# Antibody Fv against a bacterial molybdopterin synthase sulfur carrier subunit

## Starting design and how it sits

The target is the molybdopterin synthase sulfur carrier subunit from a Gammaproteobacteria bacterium, a small protein of molybdenum cofactor biosynthesis. The binder is an antibody Fv, a heavy-chain and a light-chain variable domain. All structures here are computed models, and the direction of each change in binding is likewise a computed prediction that no measurement has confirmed.

Target sequence: MQLMSNTNEITVFYFGSIGDHKQSLPSKYSFEKDYTTGKLWNELQSKIDYSGEILVAVNHTYVDMKYVLKHGDEVAFFPPVTGG

Starting design: VH: DVQLQESGPSLVKPSQTLSLTCSVTGDSPSYDMYSWIRKFPGNRLEYMGYVIENVYKGYNPSLKSRISITRDTSKNQYYLDLNSVTTEDTATYYCANGPGEYWGQGTLVTVSA VL: DIVLTQSPATLSVTPGNSVSLSCRASQSVDSFLHWYQQKSHESPRLLIKAASTRVSGIPSRFSGSGSGTDFTLSINSVETEDFGMYFCQQIKQMPGTFGGGTKLEIK

The two are predicted to dock like this:
């Protein structure tokens, strides 16, 4: 049996008012092709009623919505409130 | 508004673990993020690390194997543990919330034999 | 690590005059830069967040500008209470490094 090695997995964290929806959102996310933070957010946002602005960090660095996700990345979504 | 206060020993011997507590009163207006920062003699500031909601932690790579930051929401406290200290760890240690809008008063920790 | 270089190291000014303090990053931090004031025996005080947003309660004579690698803190008509140390900090990536500071002192 040959294992399929093309699957990527990331861990996703949700904070602040975004975290109020985490029962409807995955803590692990899998994808098989190049996938951006923007595509990820669009898919996650479609599952919840959240319309606010967000910041996204990957591996403790703020990134824009064009960042290409890699296997093992830690992704965090924040509302842009008074906090960093 | 939130208020922060550091507590712990002012003198620690080399090779020991430096353990500090930050006590938090009041309510943060956003998510539960807290940081430790230290100021060395000579006015150099170093960001040590943070914890968000006790699940997401980031540490300065220069401290990576020696530092642990933890949060106890039931006591409204968070903690710094810095292992294997040397005299170069002598500094004033601050706890702060999120982006640094609220800081504790700072506590001087001297590492000396 | 992203290095922040602040200049000048010391700035002597007569109250009433205006000054500008420089912070230069070794690589782009977008607008993820904060400015702090620290007076003797006090904790740092956040003045400006995200390069240009003045924190509530900070006097309007303080303003921040810049993005990318070059940032400026301006103080119009310096008052005697403004003397002390000023630090920039980038929060783009860990570790959130600080600049070496500019000392603002009375001329």
């Amino acid at each position: 049996m040959q294992l399929m090695s093309n699957t990527n997995e990331i861990t996703v964290f949700y904070f602040g008012s975004i975290g109020d929806h985490k029962q409807s959102l995955p803590s692990k996310y899998s994808f098989e092709k190049d996938y951006t933070t923007g595509k990820l957010w669009n898919e996650l946002q479609s599952k919840i009623d959240y319309s606010g602005e967000i910041l996204v960090a990957v591996n403790h660095t703020y990134v824009d919505m064009k960042y290409v996700l890699k296997h093992g990345d830690e992704v965090a979504f924040f509302p842009p409130v008074t906090g960093g | 508004d939130v208020q922060l206060q550091e507590s712990g020993p002012s003198l620690v011997k080399p090779s020991q673990t430096l353990s500090l507590t930050c006590s938090v009163t009041g309510d943060s207006p956003s998510y539960d993020m807290y940081s430790w920062i230290r100021k060395f003699p000579g006015n150099r500031l170093e960001y040590m690390g943070y914890v968000i909601e006790n699940v997401y932690k980031g540490y300065n790579p220069s401290l990576k194997s020696r530092i642990s930051i933890t949060r106890d929401t039931s006591k409204n406290q968070y903690y710094l543990d810095l292992n294997s200290v040397t005299t170069e760890d002598t500094a004033t240690y601050y706890c702060a919330n999120g982006p640094g809008e609220y800081w504790g008063q700072g506590t001087l920790v001297t590492v000396s034999a | 690590d992203i290095v922040l270089t602040q200049s000048p190291a010391t700035l002597s000014v007569t109250p009433g005059n205006s000054v500008s303090l420089s912070c230069r990053a070794s690589q782009s931090v977008d607008s993820f830069l904060h400015w702090y004031q620290q007076k003797s025996h006090e904790s740092p005080r956040l003045l400006i967040k995200a390069a240009s947003t003045r924190v509530s309660g900070i006097p309007s004579r303080f303003s921040g500008s810049g993005s990318g690698t070059d940032f400026t803190l301006s103080i119009n008509s310096v008052e005697t209470e403004d003397f002390g140390m000023y630090f920039c900090q980038q929060i783009k990536q860990m570790p959130g490094t600080f600049g070496g500071g500019t000392k603002l002192e009375i001329k």

Residues are numbered sequentially along each chain, not by an antibody scheme.

In the starting model, the heavy-chain covers a largely nonpolar face of the target. Y31 in CDR-H1 rests against target F15, G16, F78, P79 and V81. In CDR-H2, I52, E53, V55 and Y56 all meet target F15, and Y56 also reaches F13, H60 and A76. Target H60 receives hydrogen bonds from heavy-chain Y50 and from the backbone of heavy-chain K57. The light-chain covers the neighboring loop: F32 lies against target Y62, Q93 against T61, K92 hydrogen-bonds to the backbone of Y62 through both its backbone and its side chain, and M94 pairs backbone to backbone with H60.

## Heavy-chain loops over F15 and H60

Trial 1 makes heavy-chain S30Y/G98Q, in CDR-H1 and CDR-H3. Predicted affinity is essentially unchanged, and the starting design remains the current lead. The original S30 and G98 only graze target V81 and G84, and neither replacement makes a lasting contact. Elsewhere, heavy-chain Y56 gains a hydrogen bond to H60 while V55 loses F15, a mixed exchange that fits the flat result.

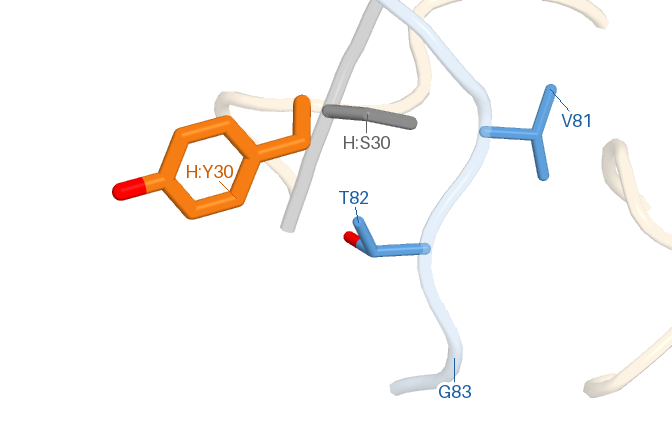
Heavy-chain S30Y near target V81, T82 and G83, with the old side chain gray, the new one orange and the target blue. The close-ups each come from a single predicted structure, whose polar contacts are dashed; only those that persist from model to model count as bonds in the text.

Trial 2 makes heavy-chain P29Q/Y31I/E53N/G58P, spanning CDR-H1 and CDR-H2. The combination is predicted to improve binding over the current lead, and all four substitutions are carried forward. I31 keeps target F15, G16 and P79 but gives up F78 and V81. N53 touches F15 only lightly, whereas P58 now sits against H60. Y56 adds E74, while Y50 loses its hydrogen bond to H60 and V55 loses F15. Q29, like P29, has no steady contact. With gains and losses together, the contacts do not show which substitution helps.

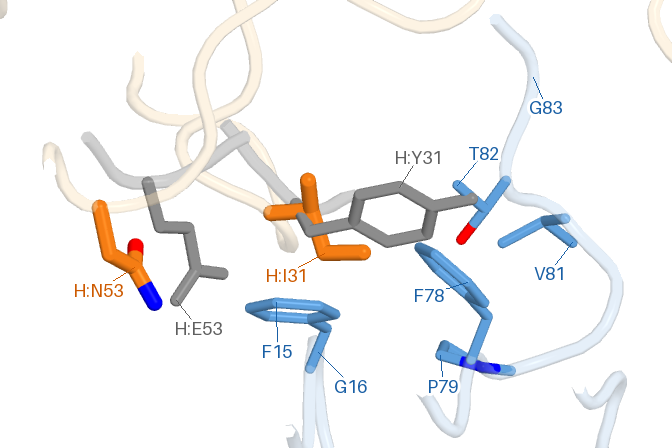
Heavy-chain Y31I and E53N beside target F15, G16, F78, P79, V81, T82 and G83.

Trial 3 makes heavy-chain S30W in CDR-H1. It is a much poorer predicted binder than the current lead, which stays in place. S30 makes only slight contact with target G16. For W30 the model finds no placement it can trust, so there are no new contacts to interpret. One plausible reason is bulk: tryptophan is far larger than serine.

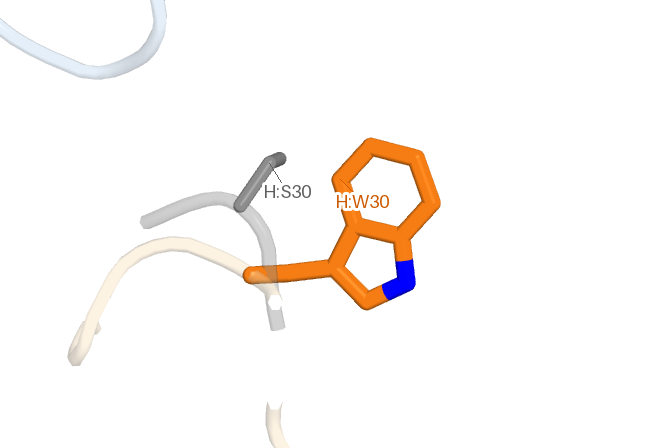
Heavy-chain S30W, laid onto the earlier design's pose, with no target residue drawn.

## Both chains along the H60–Y62 loop

Trial 4 combines heavy-chain I52V/P58H with light-chain K92W/M94Q. The predicted effect is strongly negative, and the current lead is kept. Before the change, heavy-chain I52 lies against target F15 and F78 and P58 against H60, while light-chain K92 and M94 pair through their backbones with Y62 and H60. The variant's placement is too uncertain to say which of these survive, and four substitutions at once leave the cause open.

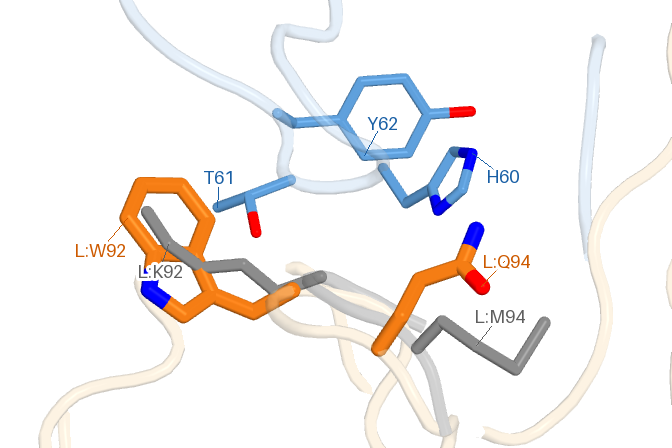
Light-chain K92W and M94Q, laid onto the earlier design's pose, near target H60, T61 and Y62.

Trial 5 makes heavy-chain I31L/Y56W/P58D/G98Y, touching all three heavy-chain CDRs. By the model it is far less likely to bind than the current lead, which is retained. W56 keeps target F13, F15, H60 and A76, adds A57 and F78, and hydrogen-bonds to E74. Yet L31 loses F15, G16 and P79, D58 only brushes H60, and Y98 lacks the backbone pairing that G98 made with G84. The whole binder also shifts. The extra contacts at position 56 evidently do not compensate, but no single substitution can be blamed.

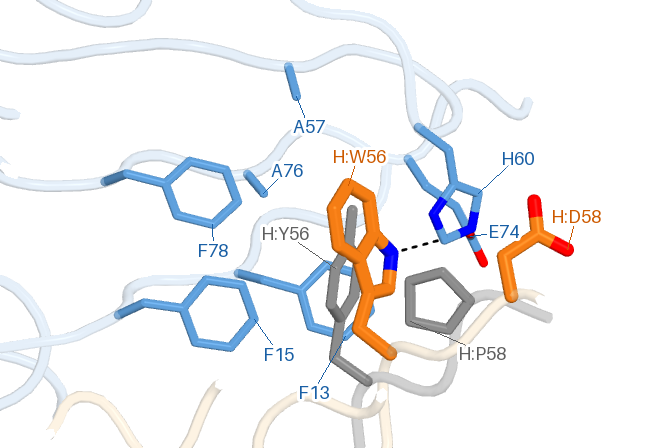
Heavy-chain Y56W and P58D near target F13, F15, A57, H60, E74, A76 and F78.

Trial 6 pairs heavy-chain G98Q with light-chain F32L/I91H/K92F. Predicted affinity decreases sharply, so the current lead does not change. Q98 loses the backbone pairing with target G84, L32 keeps Y62 but leaves L55, and H91 gives up G83 and G84 for a slight touch on Y62. F92 retains its backbone pairing with Y62 and gains contact with T61 and Y62. The pose moves here too, and the losses around G83 and G84 may outweigh what F92 gains, though the substitutions are not separated.

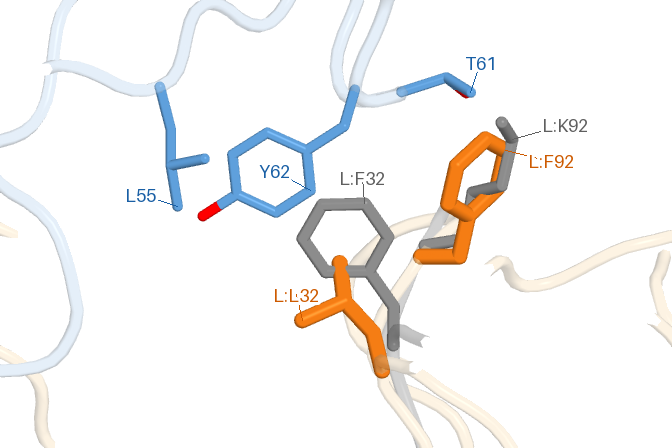
Light-chain K92F and F32L near target L55, T61 and Y62.

## CDR-H1 and CDR-H2 at the nonpolar face

Trial 7 makes heavy-chain I31Y alone, restoring the starting residue in CDR-H1. It is a poorer predicted binder than the current lead, which keeps I31. The isoleucine rests against target F15, G16 and P79; the tyrosine holds no steady contact, although it did in the starting design. The larger, more polar side chain perhaps fits less well among the current neighbors.

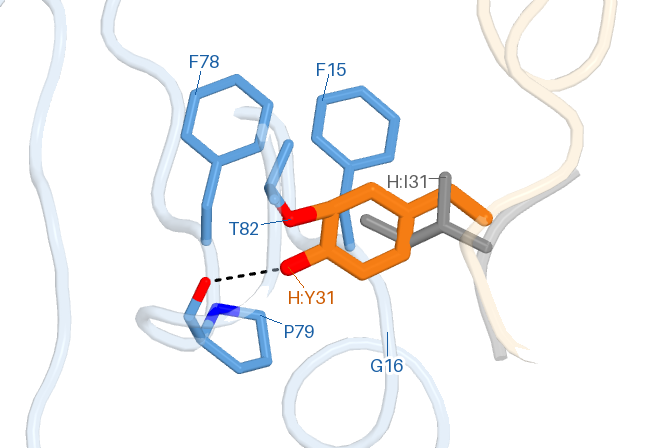
Heavy-chain I31Y near target F15, G16, F78, P79 and T82.

Trial 8 makes heavy-chain Y50R in CDR-H2. The substitution is predicted to impair binding severely, and Y50 is kept. In the current lead, Y50 makes only light contact with target G84, so little direct contact is at stake. The model cannot place the variant reliably. Exchanging an aromatic ring for a flexible, positively charged side chain may be poorly tolerated here.

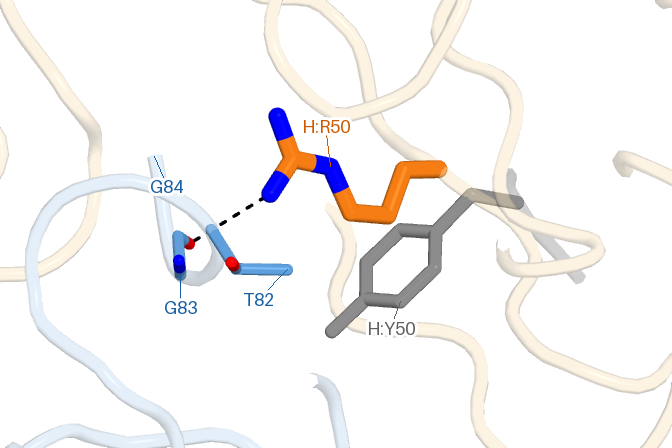
Heavy-chain Y50R near target T82, G83 and G84.

Trial 9 combines heavy-chain I31Q/Y56S/P58L with light-chain F32R. By the model, the variant is much less likely to bind, and the current lead stands. The original side chains cover much of the interface: Y56 alone spans target F13, F15, H60, E74 and A76, and light-chain F32 meets L55 and Y62. No dependable placement emerges for the variant. The loss of two aromatic rings may contribute, but the four changes cannot be told apart.

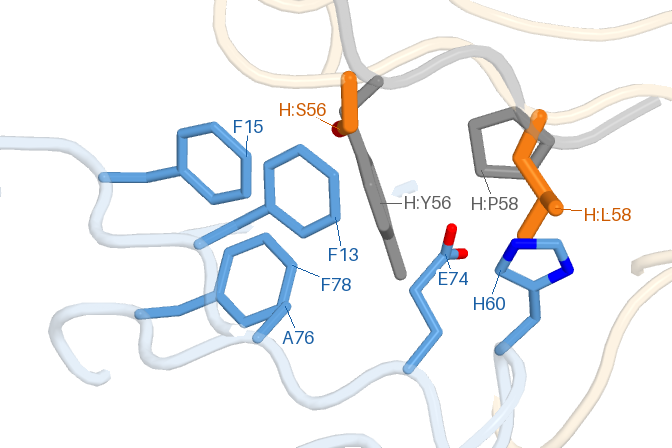
Heavy-chain Y56S and P58L, laid onto the earlier design's pose, near target F13, F15, H60, E74, A76 and F78.

Trial 10 makes heavy-chain P58S at the far end of CDR-H2. The predicted effect is strongly negative, and P58 remains in the current lead. The proline lies against target H60, while the serine variant has no reliable modelled position. Losing one contact does not obviously account for so large a drop, and the contacts offer no further explanation.

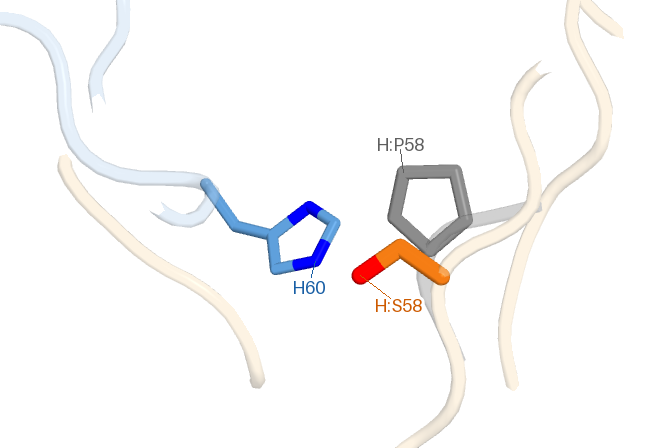
Heavy-chain P58S near target H60.

Trial 11 makes heavy-chain N53W in CDR-H2. Predicted affinity falls steeply, and the current lead keeps N53. The asparagine only skims target F15. An aromatic ring might seem suited to that neighbor, but the model gives the tryptophan variant no trustworthy placement. Its much greater size may be more than this position can accommodate.

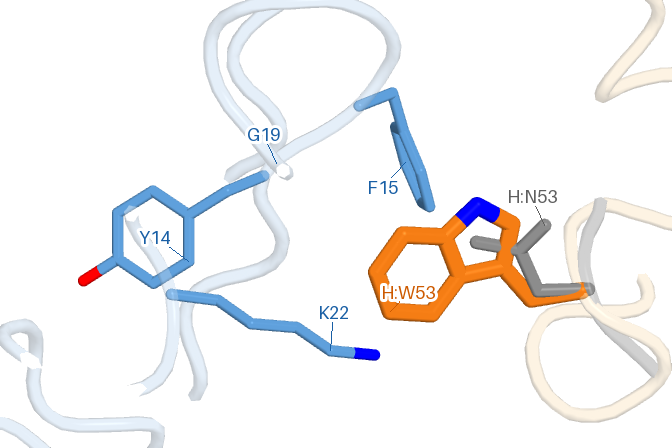
Heavy-chain N53W, laid onto the earlier design's pose, near target Y14, F15, G19 and K22.

## CDR-L3 and the F15–G16 edge

Trial 12 makes light-chain P95T in CDR-L3. It is a better predicted binder and becomes the current lead. Neither P95 nor T95 has a steady target contact, so any benefit must be indirect. Elsewhere, the light-chain K92 side chain now hydrogen-bonds to the backbone of target Y62, heavy-chain N53 settles against F15, and Y56 reaches F78, while light-chain Q93 leaves T61. These shifts accompany the gain but do not prove its cause.

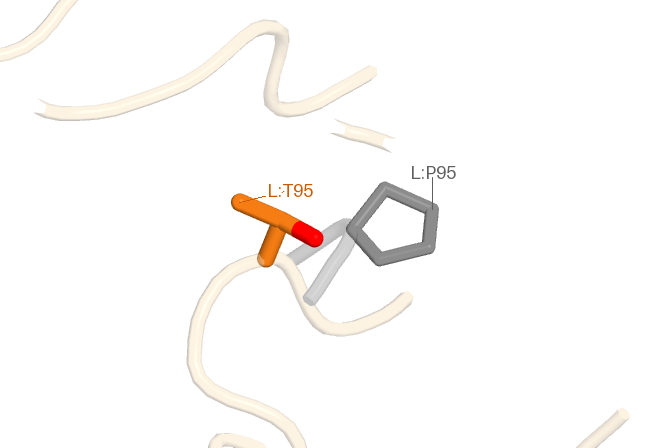
Light-chain P95T, with no target residue drawn.

Trial 13 makes heavy-chain I31N in CDR-H1. The model predicts no appreciable change in binding, and the current lead retains I31. The isoleucine rests against target G16 and P79; the asparagine merely grazes G16, and light-chain K49 also loses T82. Since asparagine is polar and covers less nonpolar surface, the unchanged prediction suggests that these contacts contribute little in this context.

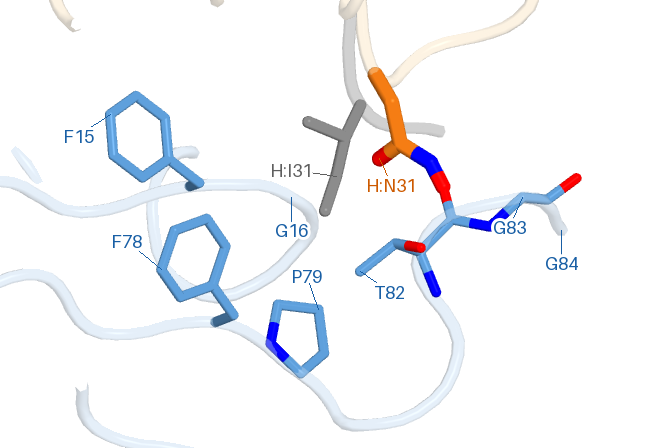
Heavy-chain I31N near target F15, G16, F78, P79, T82, G83 and G84.

Trial 14 makes heavy-chain N53E/P58G, returning both CDR-H2 positions to their starting residues. The pair is predicted to improve binding and is carried into the current lead. E53 stays against target F15, and its side chain hydrogen-bonds to the backbone of G16, probably helped by its greater length. G58 only lightly touches H60, but Y50 regains a hydrogen bond to that residue. I31 reaches F78 and V55 returns to F15, although Y56 leaves F78. The share owed to each substitution is unknown.

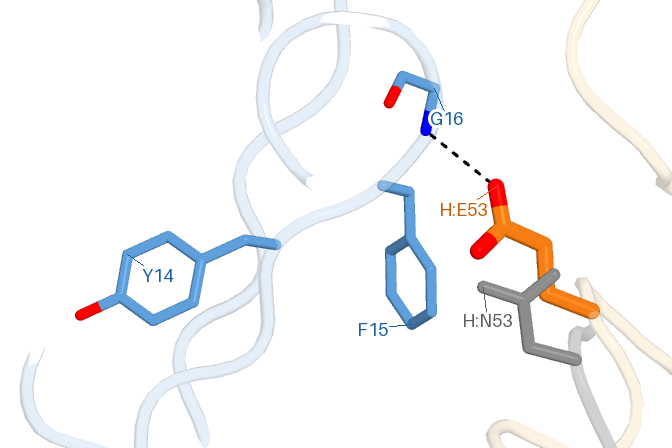
Heavy-chain N53E near target Y14, F15 and G16.

## The center of CDR-H2 and its light-chain neighbor

Trial 15 makes heavy-chain K57R in CDR-H2. Predicted affinity holds level, and K57 stays in the current lead. Both residues make only slight contact with target H60. Lysine and arginine are both long and positively charged, which is consistent with the small effect.

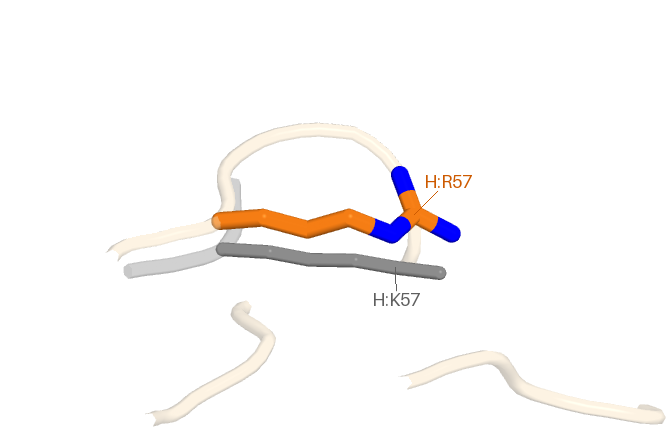
Heavy-chain K57R, with no target residue drawn.

Trial 16 makes heavy-chain Y56S alone. It is a far poorer predicted binder, so the current lead keeps Y56. The tyrosine lies against target F13, F15, H60 and A76 and hydrogen-bonds to H60. The serine only brushes F15 and H60, and a new contact between heavy-chain V55 and F13 does not make up the difference. Loss of the aromatic ring is the likely reason.

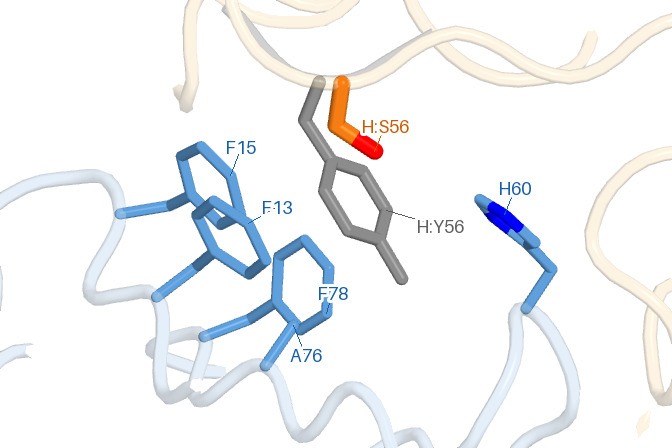
Heavy-chain Y56S near target F13, F15, H60, A76 and F78.

Trial 17 pairs heavy-chain Y56E with light-chain F32Y. The combination is predicted to impair binding strongly, leaving the current lead unchanged. E56 retains contact and a hydrogen bond with target H60 but loses F13, F15 and A76. Light-chain Y32 still meets Y62, and heavy-chain P99 gains V81. The pattern suggests that a polar link to H60 cannot replace the ring's nonpolar cover, although two substitutions came together.

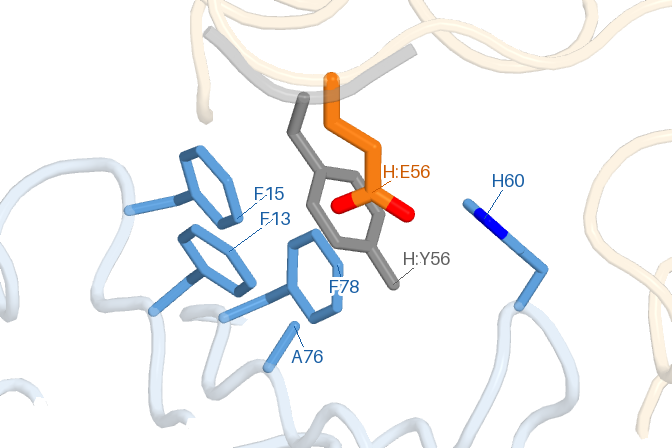
Heavy-chain Y56E near target F13, F15, H60, A76 and F78.

Trial 18 combines heavy-chain S30E/Y50F/G58T with light-chain F32V. By the model it is less likely to bind than the current lead, which is kept. E30 gains target G16, P79 and V81 and a side-chain hydrogen bond to the backbone of S17, and T58 rests against H60. Against that, F50 loses the hydrogen bond to H60, as expected without tyrosine's hydroxyl, and V32 loses Y62. These losses may outweigh the gains, but the effects are not isolated.

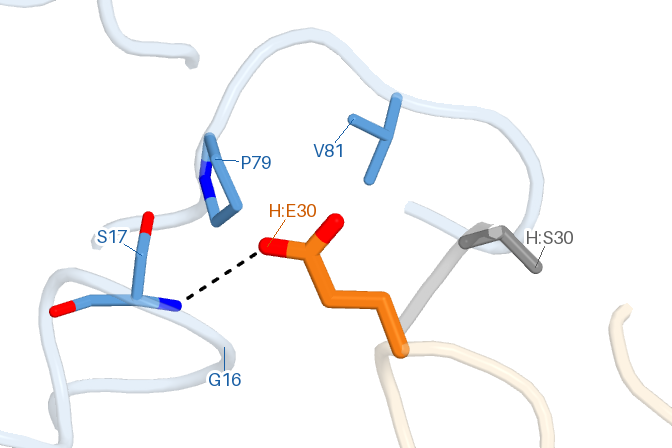
Heavy-chain S30E near target G16, S17, P79 and V81.

## The final interface

The lead from trial 14 is the overall best. Relative to the start it carries heavy-chain P29Q/Y31I and light-chain P95T, and its predicted affinity is much higher. Heavy-chain I31, I52, E53, V55 and Y56 cover the nonpolar face, Y50 and Y56 hydrogen-bond to target H60, and light-chain F32, K92 and M94 hold the H60–Y62 loop.

Final design: VH: DVQLQESGPSLVKPSQTLSLTCSVTGDSQSIDMYSWIRKFPGNRLEYMGYVIENVYKGYNPSLKSRISITRDTSKNQYYLDLNSVTTEDTATYYCANGPGEYWGQGTLVTVSA VL: DIVLTQSPATLSVTPGNSVSLSCRASQSVDSFLHWYQQKSHESPRLLIKAASTRVSGIPSRFSGSGSGTDFTLSINSVETEDFGMYFCQQIKQMTGTFGGGTKLEIK

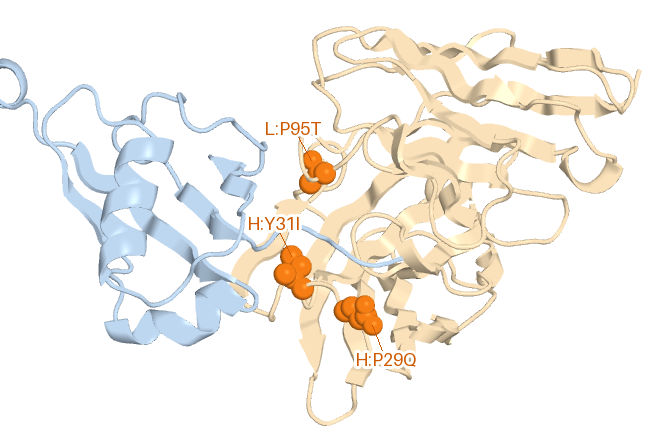
The whole final complex, target pale blue and binder pale orange, with side chains that differ from the start as orange spheres.

## What this target wants from a binder

The predictions favor a nonpolar and aromatic heavy-chain surface over target F13, F15, A76 and F78, with polar groups placed to meet H60 and exposed backbone.

Heavy-chain position 56 has the clearest requirement. Tyrosine combines a broad ring with a hydrogen bond to H60. Serine alone is strongly unfavorable; glutamate and tryptophan also appear in losing combinations, so their own effects are less certain. At position 50, tyrosine is favored over arginine, while phenylalanine was tested only alongside other changes.

Position 31 favors isoleucine over tyrosine in the one direct comparison, but asparagine does about as well, so a nonpolar side chain is not strictly needed. Position 53 suits glutamate, which can reach both F15 and the G16 backbone; tryptophan is best avoided there and at position 30. Position 58 depends on its surroundings: serine is poor in place of proline, yet glycine works when glutamate occupies 53. Position 57 accepts lysine or arginine.

On the light-chain, the favored arrangement keeps F32 against Y62, K92 bonded to the Y62 backbone and M94 paired with H60. Changes at these positions occur only in losing combinations, so their individual importance remains unproven. Threonine is favored over proline at position 95 despite having no direct contact.

The broader lesson is that added contacts do not guarantee a better prediction. Large side chains at tight positions, and polar replacements for the central tyrosine, are the main things to avoid.